An arginine stands out at this site, set in a strand just beyond a short loop of proline, glycine and phenylalanine. It belongs to the target, the double-stranded RNA-binding (DRBM) domain of ribonuclease 3 from Nitrosomonas europaea, and the binder is a nanobody. Every structure and outcome here is a computed prediction, and none comes from an assay.

Target sequence: DSKTLLQEYLQSRKIALPEYSVLLAQGDPHAQVFHVECVIPGFGIRTRGEGTSRRRAEQEAARQAYELAIV

Starting nanobody: QVQLQESGGGLVQPGGSLRLSCAASGFTDIPVSDSWVRQAPGEGREWVSSIEWDDGSPYYADSVKGRFTIARDNVKNTLYLLMDSLKSDDTAVYYCAKLVYSSSSGIYRRYWGQGTQVTVSS

In silico complex, binder last:
């Protein structure tokens, strides 16, 4: 998955691992939307993702961060 | 139309100093971070330094810590790289890059300049 791909890439480059934070969770307890931020300070990368769970939001944020990092 | 224009490169002796500039124009998306990346002949691109837009936190590759300083002038919309104690290993084309976020598309994009040559030679 995207979090694993990003972690492996950064480790291979000896760059600090991403930091994930929940920015916001909105909605009913059974239908929340999570907003998560992924930060890679050593590459100047900061992305955000949304999802129906914290894990899914983290995966989306990581996906965009990975695409930026490998360029 | 967005543009990034680097300047300030040149030929310098070992131990010398240079200041690179990167003027940004035409950006309307939300700024995220600015970066310097370099590419030596026959090598891949190497990240050099970044600065976060929101709090101004700088970051440096180990190879340049203590010698290079990144700075941003928000009034002039210009990114700088102050390079001191230059070595032959610093010879490269230096590119600035700007990471932005489009609230309308929900997408992060990184834009690159054309590069400026730095040559450190005795």

Residues are numbered sequentially along each chain, without an antibody numbering scheme. Each candidate is built from and compared with the template, meaning the best design so far. The first template is the starting nanobody, which cannot be placed on the target with confidence.

E52L, in the binder's CDR2, is predicted to be harmful. Neither the glutamate nor the leucine version has a reliable binding mode, so there are no contacts to explain the difference. Simply trading the charge for a hydrophobic side chain does not help.

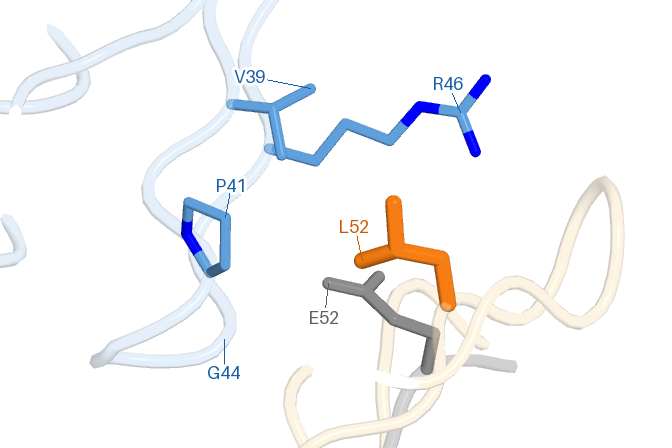
E52L near target Val39, Pro41, Gly44 and Arg46, with the old side chain in gray, the new one in orange and target residues in blue. Dashes in these pictures mark polar contacts in a single prediction; the text goes by what most predictions agree on, which may be fewer bonds.

With L99W, in CDR3, predicted affinity falls. Tryptophan offers a much larger nonpolar surface than leucine, but the nanobody's placement is uncertain before and after, so the cause stays open. The starting design remains the template.

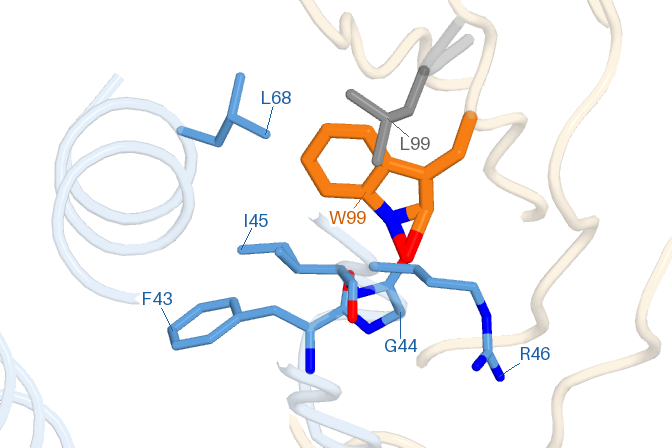
L99W with target Phe43, Gly44, Ile45, Arg46 and Leu68.

With E52F, in CDR2, predicted affinity rises sharply. Where the glutamate version has no dependable placement, binder Phe52 now rests against target Val39, Pro41, Gly44, Ile45 and Arg46, spanning the short loop and the strands on either side. A flat ring probably covers this largely nonpolar patch in a way that neither charged glutamate nor branched leucine can. E52F is carried forward.

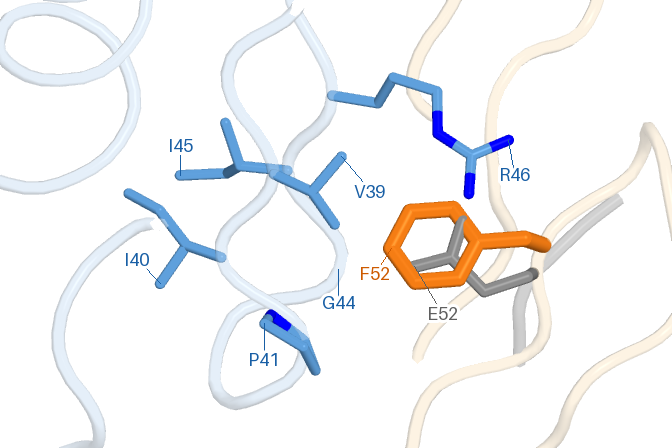
E52F with target Val39, Ile40, Pro41, Gly44, Ile45 and Arg46.

S35H, in CDR1, is expected to reduce affinity greatly. In the template, binder Ser35 only grazes target Phe43 and Gly44, and with histidine the complex is no longer well defined. A light contact need not mean spare room: the likely problem is a ring too big for the gap beside the target loop.

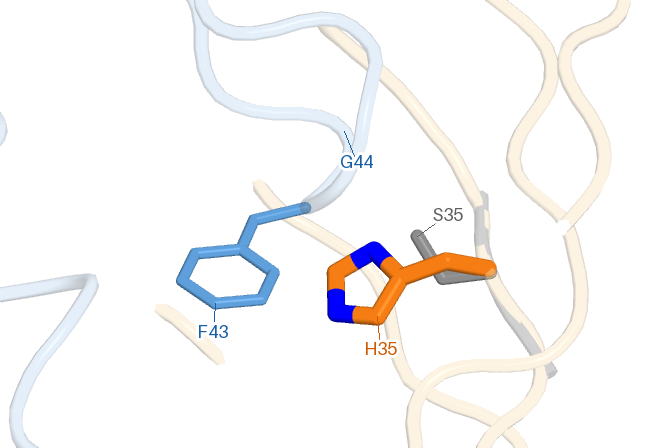
S35H laid onto the earlier design's pose, with target Phe43 and Gly44.

For V32N, also in CDR1, the predicted effect is strongly negative. Binder Val32 lies against target Arg46, whereas the asparagine candidate has no trustworthy placement. Arginine has a hydrocarbon stretch below its charged tip, which plausibly suits valine better than a polar amide of similar size.

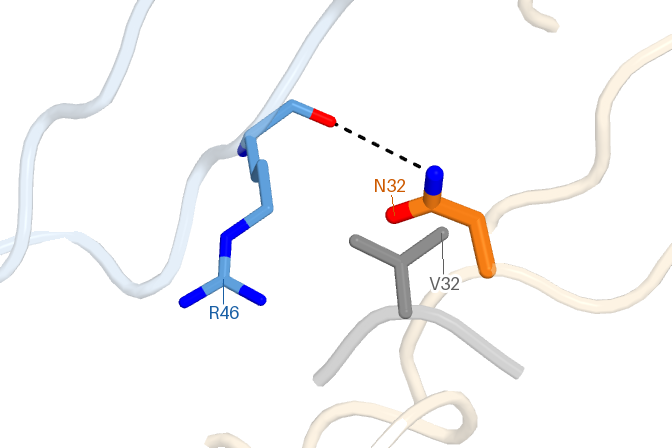
V32N beside target Arg46.

D54E, in CDR2, is predicted to be helpful. Binder Asp54 forms a salt bridge with target Arg46, and Glu54 keeps it while also pairing with Arg48 on the same face of the strand. The extra methylene presumably supplies the reach. It also brings the carboxylate near the like charge of target Glu37, a cost the added pairing appears to outweigh. The template is now E52F/D54E.

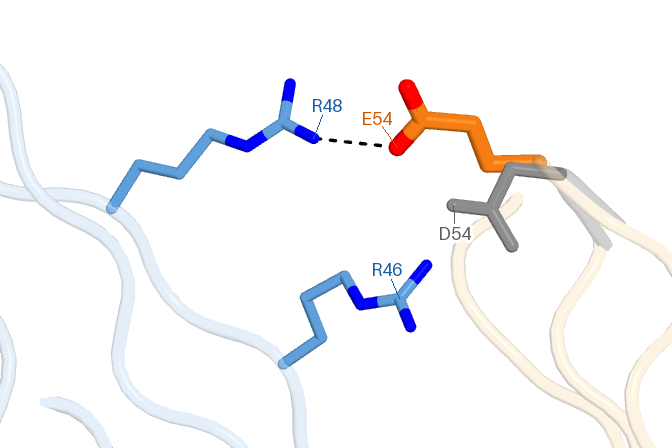
D54E with target Arg46 and Arg48.

With Y108Q, in CDR3, predicted affinity decreases. Binder Tyr108 lies across target Thr47 on the strand and Gln64 and Leu68 on the helix, and hydrogen-bonds to the backbone of Arg48. Glutamine keeps only the Leu68 contact and bonds to the Arg46 backbone instead, while binder Val32 loses its contact with Arg46. A replacement hydrogen bond apparently cannot make up for a ring that spans strand and helix.

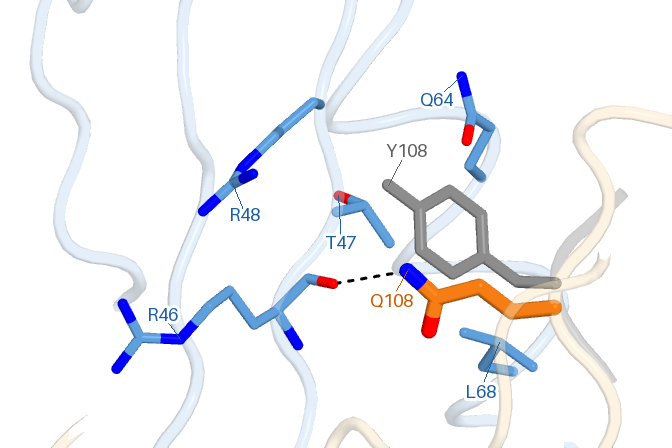
Y108Q with target Arg46, Thr47, Arg48, Gln64 and Leu68.

S33H, in CDR1, is predicted to be very harmful. Binder Ser33 sits against target Gly44 and hydrogen-bonds to its backbone, but the histidine candidate cannot be positioned reliably. Glycine lets a partner come very close to the main chain, and a short hydroxyl probably exploits that where an imidazole would hold the surfaces apart.

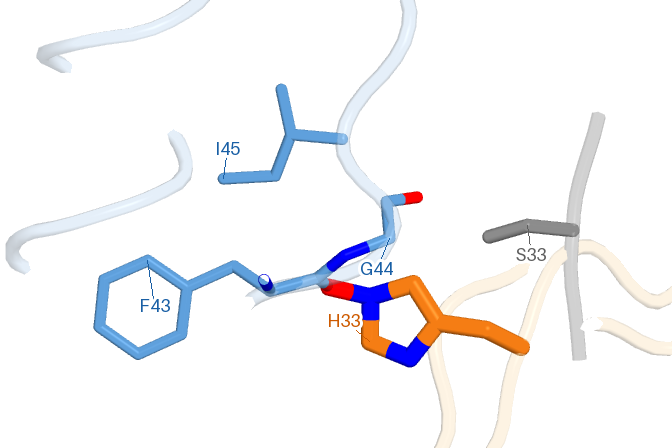
S33H with target Phe43, Gly44 and Ile45.

F52E restores the original CDR2 residue, and predicted affinity falls steeply. The ring's contacts with target Val39, Pro41 and Gly44 through Arg46 give way to an uncertain binding mode, even with binder Glu54 present. A nearby arginine does not make every position a good home for an acid, and this one seems to need nonpolar coverage.

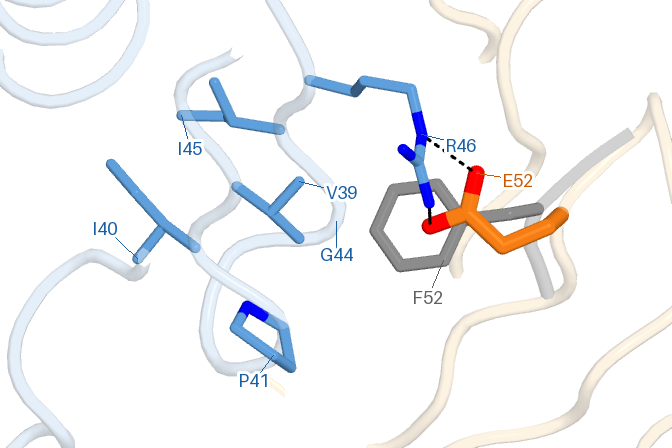
F52E with target Val39, Ile40, Pro41, Gly44, Ile45 and Arg46.

Y59K, in CDR2, has a strongly negative predicted effect. Binder Tyr59 leans on target Pro41 and Gly42 in the loop. Lysine finds no lasting contact, and binder Val32 also comes away from target Arg46. Aromatic rings often stack well on proline, and a flexible, charged chain is probably a poor substitute.

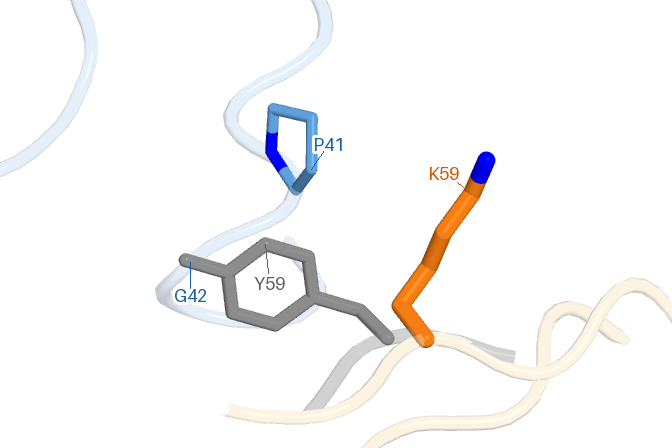
Y59K with target Pro41 and Gly42.

S33Q, in CDR1, is expected to reduce affinity by a large margin. In place of binder Ser33's close, hydrogen-bonded fit against target Gly44, there is no convincing arrangement of the complex. Glutamine can form hydrogen bonds, as can histidine, so size is the likelier problem with both.

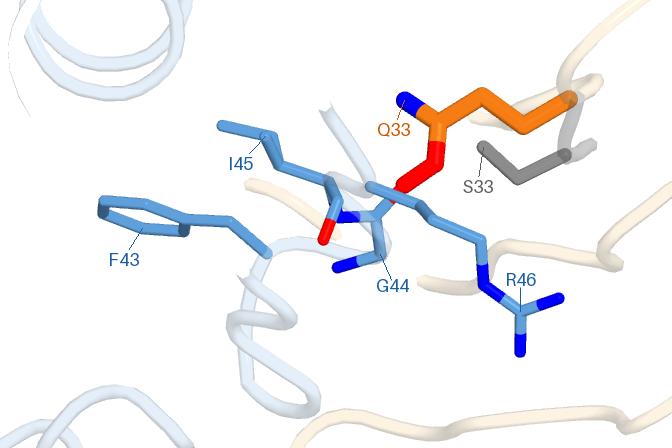
S33Q with target Phe43, Gly44, Ile45 and Arg46.

With R110W, in CDR3, predicted affinity increases. Binder Arg110 hydrogen-bonds to the backbone of target Phe43. Tryptophan gives that up, settles against target Ile45 and Leu68, and bonds to the Leu68 backbone. The indole seems well suited here because it covers hydrophobic side chains where strand meets helix while still offering a hydrogen-bond donor. The template becomes E52F/D54E/R110W.

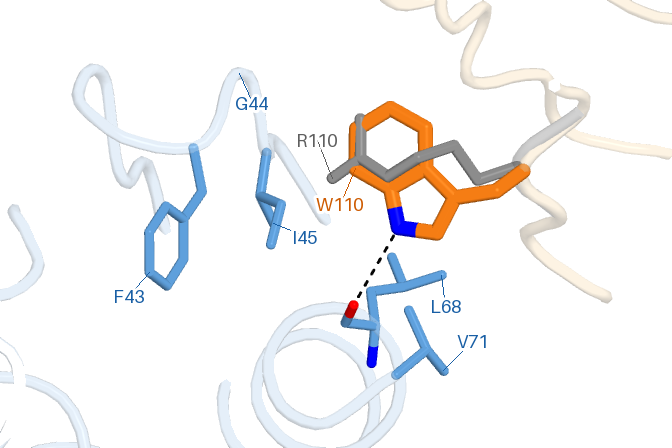
R110W with target Phe43, Gly44, Ile45, Leu68 and Val71.

D34S, in CDR1, is predicted to be harmless but brings no gain. Neither aspartate nor serine engages the target consistently. A hydrogen bond appears elsewhere, between the backbone of binder Arg45 and target Arg13, without an evident benefit. The edit is not kept.

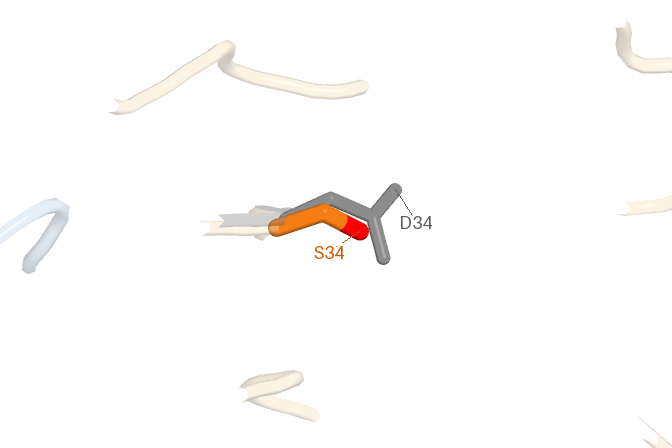
D34S, with no target residue close enough to be drawn.

For S104R, in CDR3, the predicted effect is neutral. Binder Ser104 makes no persistent contact with the target, and neither does the much longer arginine, which probably explains why the added bulk and charge matter so little. The template keeps serine.

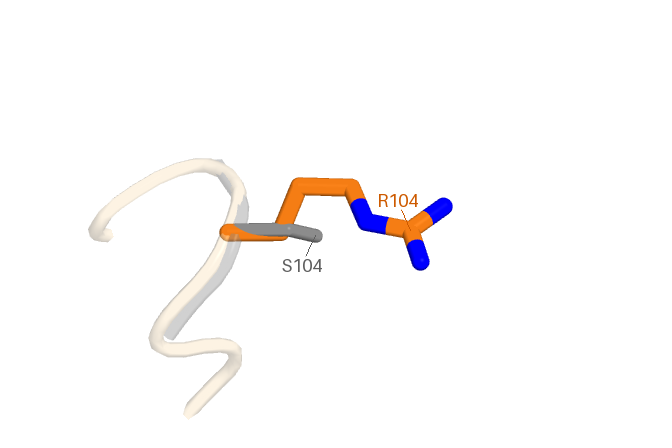
S104R, with no target residue near enough to show.

W53Y, in CDR2, leaves predicted affinity about the same. Although its neighbors Phe52 and Glu54 both touch the target, binder position 53 makes no stable contact with either ring. The bond between the binder's Arg45 backbone and target Arg13 appears here too, again with no clear advantage. The template is unchanged.

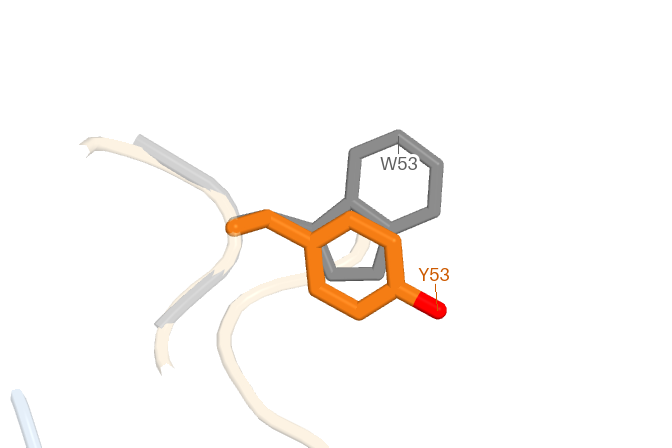
W53Y, with no target residue within drawing distance.

With Y59D, in CDR2, predicted affinity falls. Aspartate still touches target Pro41 but loses the tyrosine's contact with Gly42. That remaining contact may be why the penalty is smaller than with lysine. Since both charges do worse than tyrosine, loss of the ring is the simplest shared explanation.

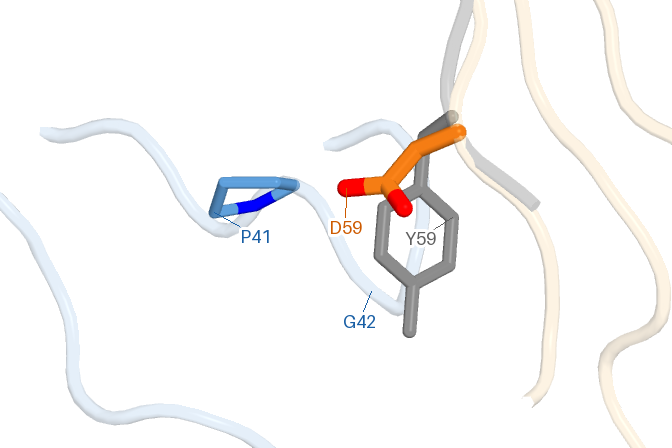
Y59D with target Pro41 and Gly42.

F52N, in CDR2, is predicted to be severely harmful. Binder Phe52 covers the target patch around Val39, Pro41 and Ile45, while asparagine leaves the nanobody without a credible placement. Asparagine is uncharged, so glutamate's poor showing is probably about more than charge. Taken with leucine, the results point to a need for the broad aromatic face.

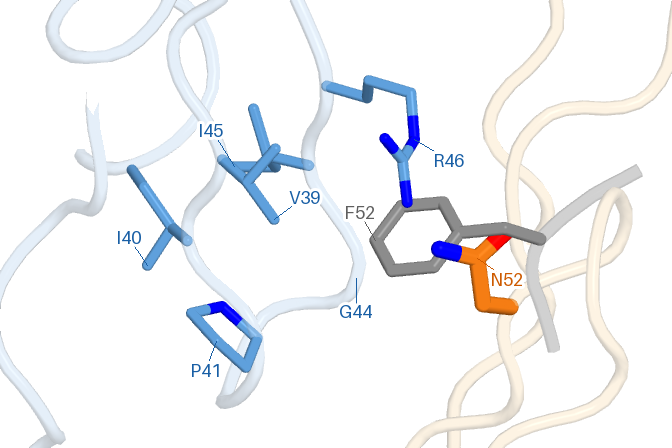
F52N with target Val39, Ile40, Pro41, Gly44, Ile45 and Arg46.

The best design overall is E52F/D54E/R110W. Its predicted affinity is far above that of the starting nanobody, and its interface is modelled with confidence.

Final nanobody: QVQLQESGGGLVQPGGSLRLSCAASGFTDIPVSDSWVRQAPGEGREWVSSIFWEDGSPYYADSVKGRFTIARDNVKNTLYLLMDSLKSDDTAVYYCAKLVYSSSSGIYRWYWGQGTQVTVSS

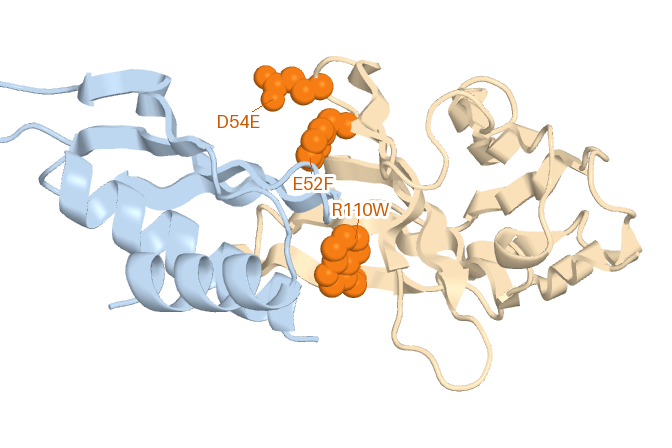
The whole final complex, with the target in pale blue, the binder in pale orange and the side chains of E52F/D54E/R110W as orange spheres.

Against this target, the predictions chiefly favor aromatic side chains over the loop and its flanking strands. Binder Phe52 brings the largest gain, on the patch formed by target Val39, Pro41 and Gly44 through Arg46. Binder Tyr59 covers target Pro41 and Gly42, and the untested framework residue Trp47 lies against target Gly42 and Phe43. Where strand meets helix, the preference is for rings that can also hydrogen-bond to the target backbone, namely binder Tyr108 and Trp110, which gather around target Leu68 along with binder Leu99.

Around the target's arginines, the predictions favor a mix of acidic and nonpolar partners. Binder Glu54 is long enough to pair with target Arg46 and Arg48, while binder Asp55 adds a salt bridge and Val32 a nonpolar contact, both with Arg46. Next to target Gly44, they favor small residues, with serine at binder positions 33 and 35.

The changes to avoid in the binder are extra bulk at 33 or 35, a polar amide at 32, and loss of the ring at 52, 59 or 108. Positions 34, 53 and 104 make no lasting contact and tolerate the edits tried, but offer no predicted gain.